The target was Replication factor A protein 3 from Glomeraceae, possibly a single domain of it.

Target sequence: MNNKTEPSSPRINFSLLSKYRGQTVRCIGRVLNTTKTDATLETCDRGQVTVHLEPDTTLMPFSNVEVVGRVTTELGIKVYVTYDINDDFDFDFYNSLVKLSQNYPNLFS

Starting nanobody, numbered sequentially along the chain: QVQLVESGGGLVQAGGSLRLSCAASGYVSRLAWMGWFRQAPGKEREGVAAMVIKYGFPLYADSVKGRFTISRDKGKNTVYLQMDSLKPEDTATYYCAADLVGSSPDENFHWGQGTQVTVSS

All structures here were computer models, and every effect on binding was predicted from them rather than measured.

The first candidate, Gly102Asn in CDR3, was predicted to bind more tightly than the starting nanobody. Glycine had only grazed the target's Asp92 and Ser96, whereas asparagine rested against Asp92 and made a backbone hydrogen bond to Ser96. Having a side chain here may have filled a gap or steadied the loop. This became the parent sequence.

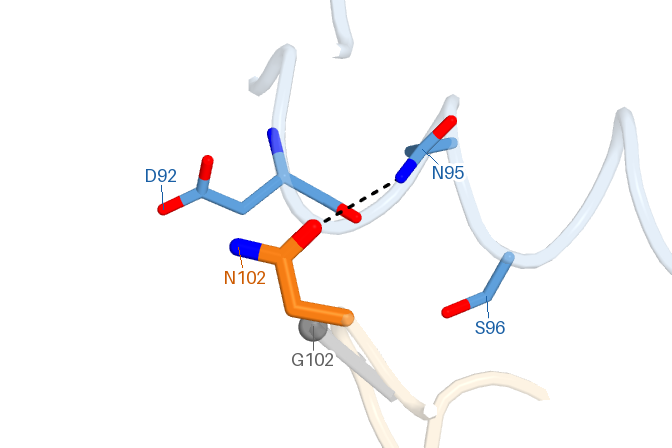
Gly102Asn with the old side chain in gray, the new one in orange, and target residues Asp92, Asn95 and Ser96 in blue. The close-ups each come from a single predicted structure, whose polar contacts are dashed; the text goes by what most predictions agree on, which may be fewer bonds.

Next door, Val101Ile left predicted binding unchanged. Both branched, nonpolar side chains lay against the target's Asp92 and Phe93, and the extra carbon found no new partner. Valine stayed.

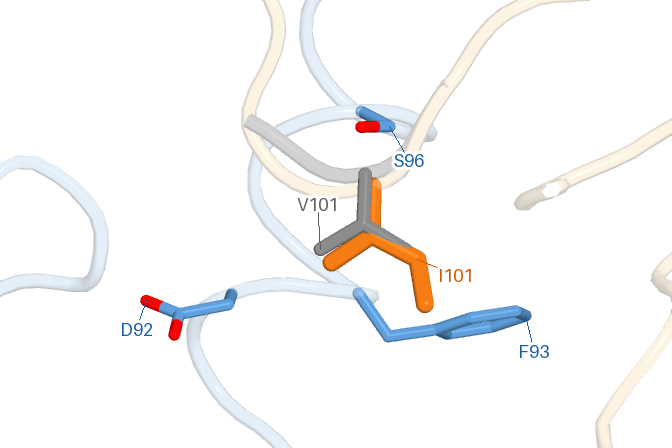
Val101Ile with target residues Asp92, Phe93 and Ser96.

Asp99Trp, also in CDR3, was far inferior by the score. The aspartate had formed a salt bridge with the target's Lys99, which a bulky, neutral tryptophan could not reproduce. No reliable binding arrangement emerged, so losing that charge pair was a plausible cause, though crowding could also have contributed.

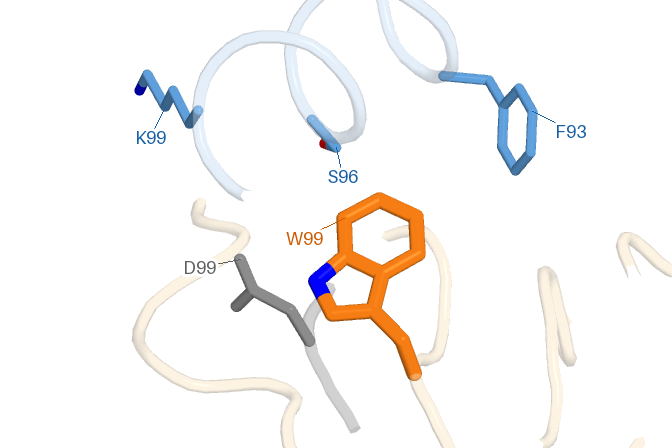
Asp99Trp with target residues Phe93, Ser96 and Lys99.

Further along CDR3, Phe109Met reduced predicted binding. Phenylalanine had sat against the target's Lys99, Leu100, Asn103 and Tyr104, but methionine reached only Leu100 and Tyr104. The hydrogen bond from the binder's framework Arg45 to Tyr104 also disappeared. A slim, flexible chain apparently covered this patch less well than a flat ring.

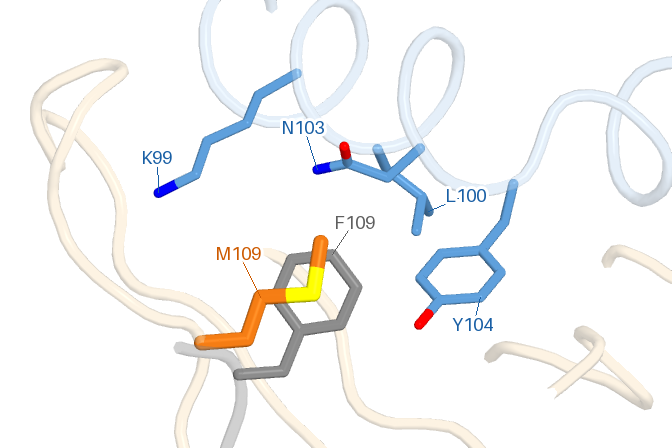
Phe109Met with target residues Lys99, Leu100, Asn103 and Tyr104.

The predicted effect of Val101Ser was negative. Serine still touched the target's Asp92 and Phe93, so the partners alone did not explain the result. Most likely a small, polar side chain offered less nonpolar surface to the Phe93 ring.

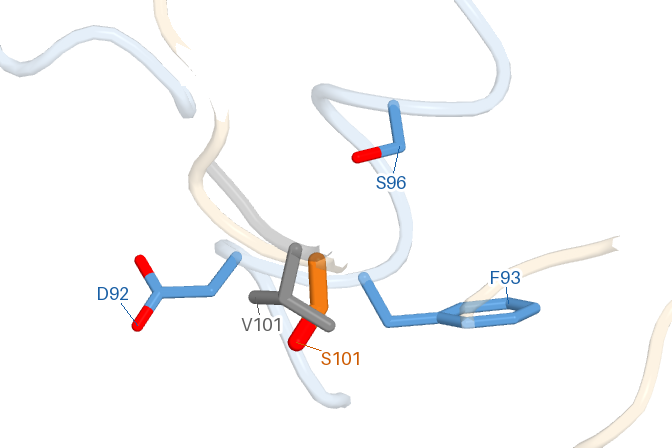
Val101Ser with target residues Asp92, Phe93 and Ser96.

Ser104Pro in CDR3 made no appreciable difference to predicted binding. This position hydrogen-bonded to the target's Lys99 through its backbone, and proline preserved the bond, suggesting that the serine hydroxyl was dispensable. The replacement was not kept.

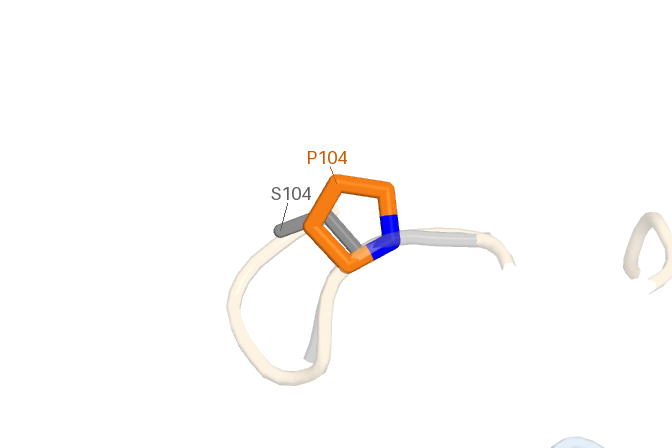
Ser104Pro, with no target residue near enough to be drawn.

Phe109Tyr was predicted to impair binding. Tyrosine retained the ring's contacts with the target's Lys99, Leu100, Asn103 and Tyr104, and even added a hydrogen bond to Asn103, so no lost contact accounted for the decline. Perhaps accommodating the hydroxyl and stripping away its water cost more than the new bond returned.

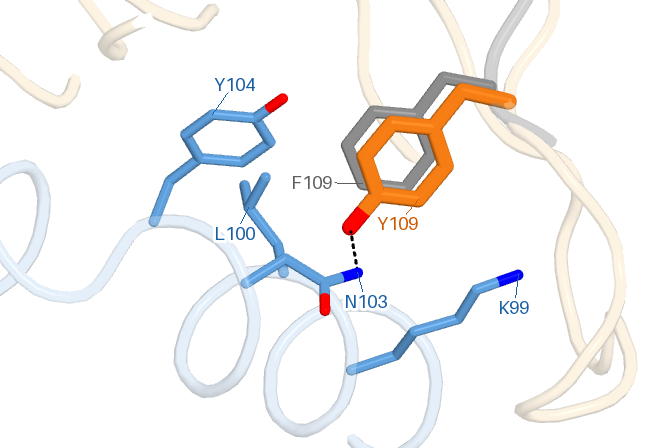
Phe109Tyr with target residues Lys99, Leu100, Asn103 and Tyr104.

In CDR2, Tyr55Asn sharply reduced predicted binding. Tyrosine had done two jobs, leaning on the target's Phe93 and hydrogen-bonding to the backbone of Asp90. Asparagine can form hydrogen bonds too, but it probably lacked the reach and ring surface needed here. The candidate could not be placed on the target with confidence.

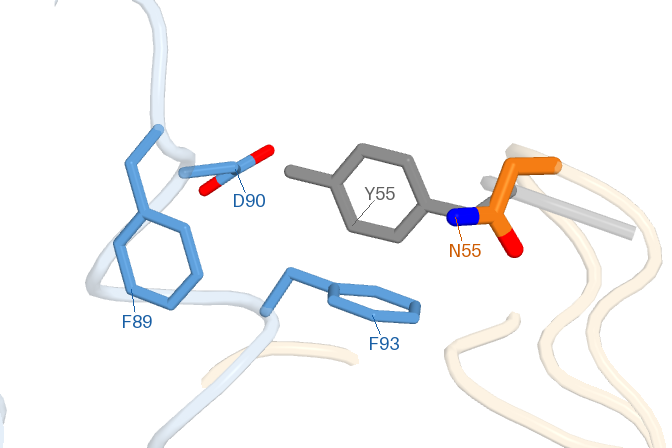
Tyr55Asn, overlaid on the parent's pose, with target residues Phe89, Asp90 and Phe93.

The Val101Asp candidate was predicted to bind more weakly. Aspartate remained against the target's Asp92 and Phe93 but brought a negative charge close to its Asp90. Elsewhere, the binder's Arg30 gained a salt bridge with Asp92, while its Val52 lost contact with the target's Leu97. Repulsion probably played a part, although the serine result suggested that giving up a nonpolar side chain was costly in itself.

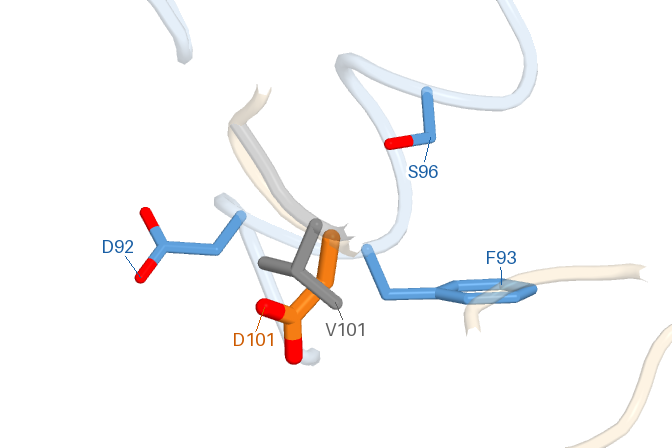
Val101Asp with target residues Asp92, Phe93 and Ser96.

With Lys54His in CDR2, predicted binding was essentially unchanged. Lysine had touched the target's Phe93 and formed a salt bridge with Asp90, whereas histidine kept only the Phe93 contact. That bridge evidently contributed little, or the ring made up for it. Lysine remained in the parent sequence.

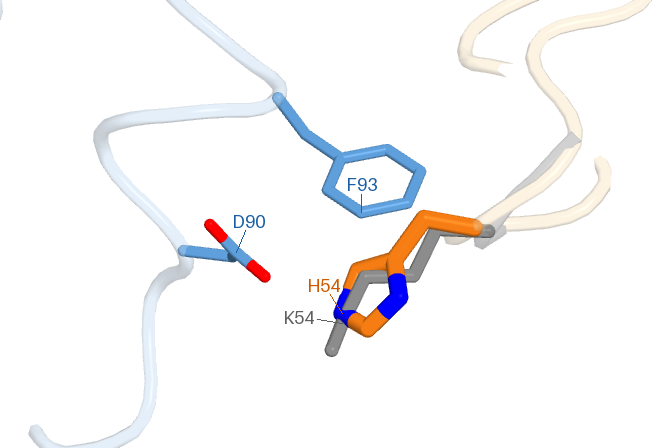
Lys54His with target residues Asp90 and Phe93.

Phe109His was predicted to impair binding severely. No dependable model of the complex was obtained, leaving nothing to compare with phenylalanine's contacts to the target's Lys99, Leu100, Asn103 and Tyr104. Histidine is smaller and more polar, and together with methionine and tyrosine it suggested that this site favored a full-sized, entirely nonpolar ring.

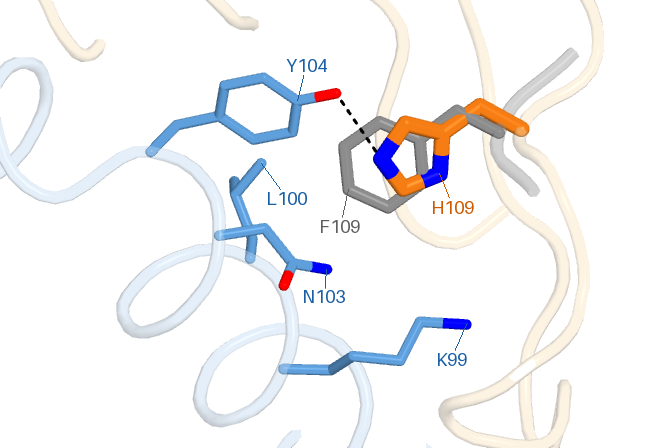
Phe109His with target residues Lys99, Leu100, Asn103 and Tyr104.

Leu31Ile in CDR1 had a neutral predicted effect. Leucine had made no consistent contact, and isoleucine merely brushed the target's Phe93. The binder's Trp33 and Asp99 gained packing against the target's Ser96 and Lys99, respectively, without any evident benefit. Leucine was retained.

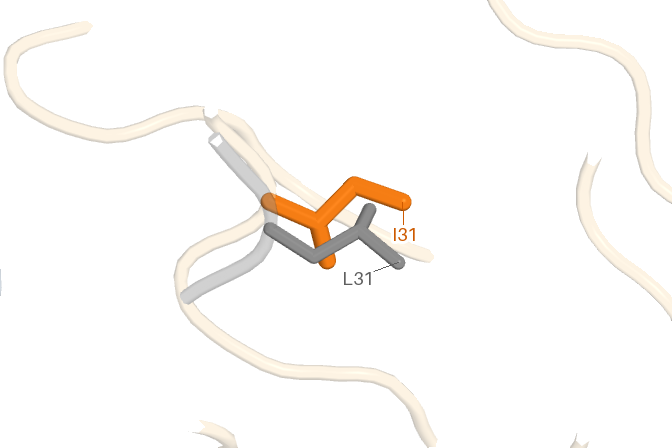
Leu31Ile, with no target residue lying within drawing range.

Asn102Leu was level with the parent sequence by the score. Leucine still rested on the target's Asp92 but lacked the backbone hydrogen bond to Ser96. That bond was therefore unlikely to be the whole reason asparagine had outperformed glycine.

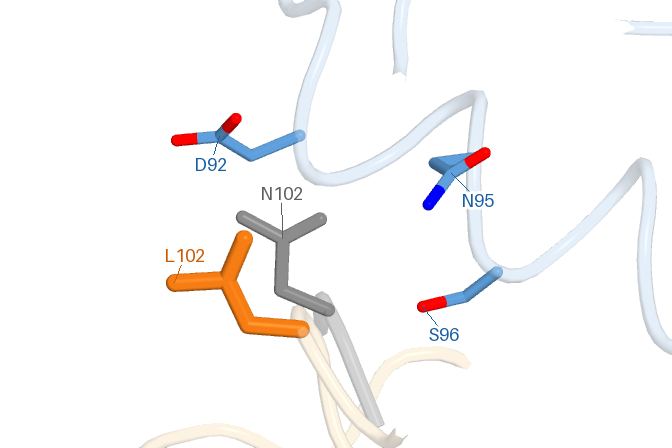
Asn102Leu with target residues Asp92, Asn95 and Ser96.

For Asn102Ser, predicted binding was likewise unchanged. Serine traded asparagine's contacts for a hydrogen bond to the target's Asp92. With three quite different side chains performing alike, the advantage seemed to lie in replacing the flexible glycine with something that could reach Asp92. Asparagine stayed.

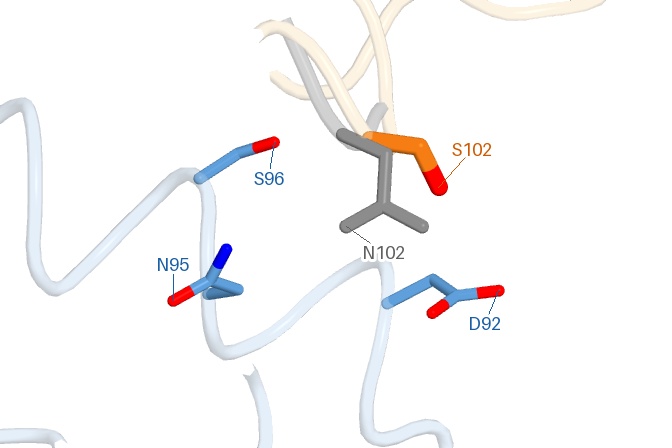
Asn102Ser with target residues Asp92, Asn95 and Ser96.

The predicted effect of Asp99Pro was strongly negative. Proline removed the charge that had paired with the target's Lys99, and the candidate had no trustworthy bound structure. Proline might also have distorted the loop, but the similar result with tryptophan pointed to the missing aspartate as the common cause.

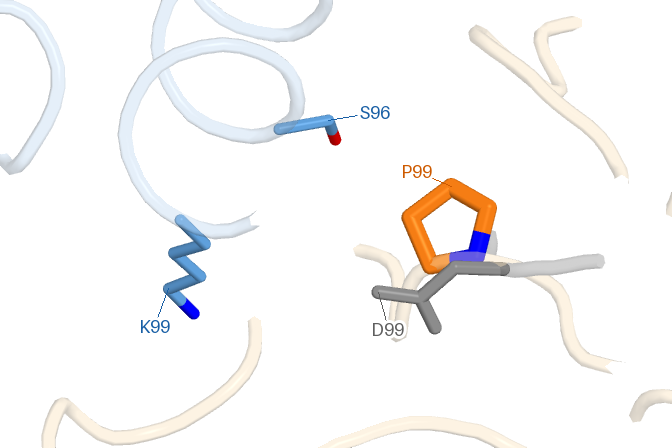
Asp99Pro with target residues Ser96 and Lys99.

Val52Tyr in CDR2 neither improved nor reduced predicted binding. Tyrosine kept valine's contacts with the target's Phe93 and Leu97 and extended to its Leu100. The binder's Tyr55 gained packing and a hydrogen bond with the target's Asp90, but Lys54 no longer packed there, and the binder's own Leu100 lost its backbone hydrogen bond to the target's Ser96. Gains and losses may have cancelled, and valine stayed.

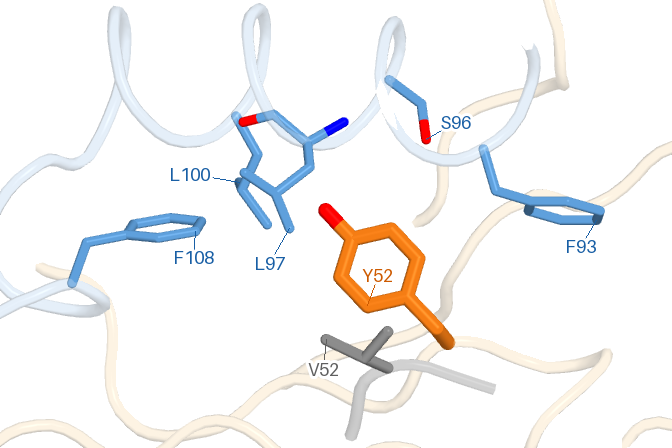
Val52Tyr with target residues Phe93, Ser96, Leu97, Leu100 and Phe108.

Val52Phe was predicted to improve binding. Where valine had reached only the target's Phe93 and Leu97, phenylalanine also covered its Ser96 and Leu100. The shifts seen with tyrosine recurred. In addition, the binder's Asp99 packed against the target's Lys99, and its Ala32 lost contact with Phe93. A larger ring apparently suited this mostly hydrophobic helical surface, provided it carried no hydroxyl. This candidate became the parent sequence.

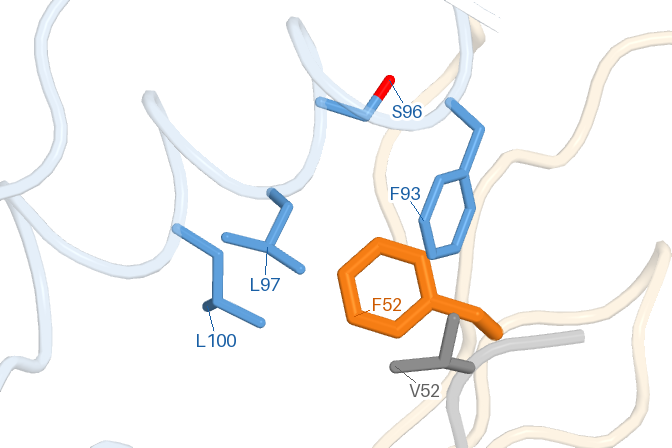
Val52Phe with target residues Phe93, Ser96, Leu97 and Leu100.

Ser103Leu in CDR3 was predicted to bind much more weakly than this new parent. Serine had hydrogen-bonded to the target's Lys99, whereas leucine only skimmed the target's Arg46 and Asp92 in an altered pose. The binder's Asp99 also lost its packing on Lys99, and its Ser104 lost the backbone hydrogen bond to it. A bulky side chain with no hydroxyl seemed to disrupt the whole arrangement around that lysine, and serine was kept.

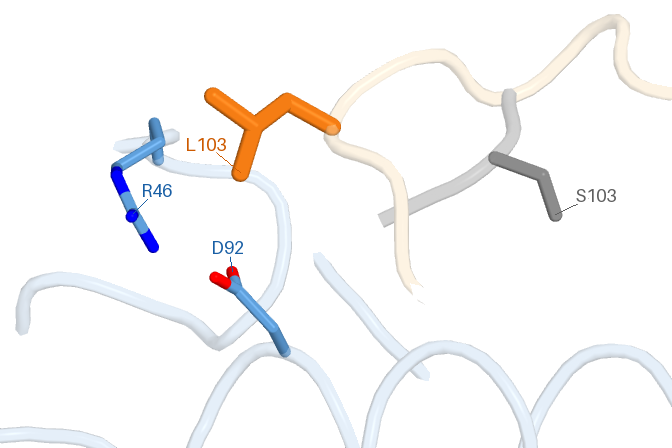
Ser103Leu, with the parent overlaid on the new pose, and target residues Arg46 and Asp92.

The best design overall was Val52Phe/Gly102Asn. It was far superior to the starting nanobody by the score, although confidence in its modelled interface was only moderate.

Final sequence: QVQLVESGGGLVQAGGSLRLSCAASGYVSRLAWMGWFRQAPGKEREGVAAMFIKYGFPLYADSVKGRFTISRDKGKNTVYLQMDSLKPEDTATYYCAADLVNSSPDENFHWGQGTQVTVSS

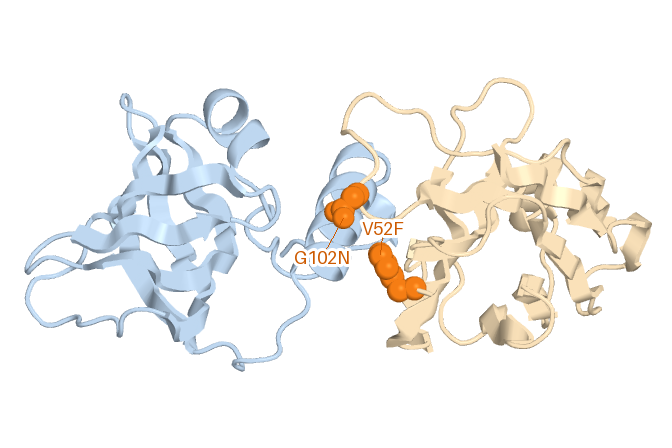
The whole final complex, with the target in pale blue, the binder in pale orange, and the side chains of Val52Phe/Gly102Asn as orange spheres.

Taken together, the predictions favored a binder that covered the target's helical surface from Phe93 to Tyr104 with nonpolar side chains and surrounded its Lys99 with polar groups. On the binder, that meant phenylalanine at 52 and 109, valine or isoleucine at 101, and tyrosine at 55 to span the target's Phe93 and Asp90. The target's Lys99 was best served by the binder's Asp99 and Ser103, supported by backbone hydrogen bonds from Ser104 and Glu107. Binder residues Trp33, Phe37, Arg45, Gly47, Leu59, Asp62 and Trp111 also contacted the target but were never varied.

Binder position 102 did better with asparagine, leucine or serine than with glycine, while 31, 54 and 104 each tolerated the one replacement tried. The predictions argued against removing the binder's Asp99 or Tyr55, putting leucine at 103, placing a polar or acidic residue at 101, or exchanging Phe109 even for a close relative. At both 52 and 109, they favored a plain phenyl ring over one carrying a hydroxyl.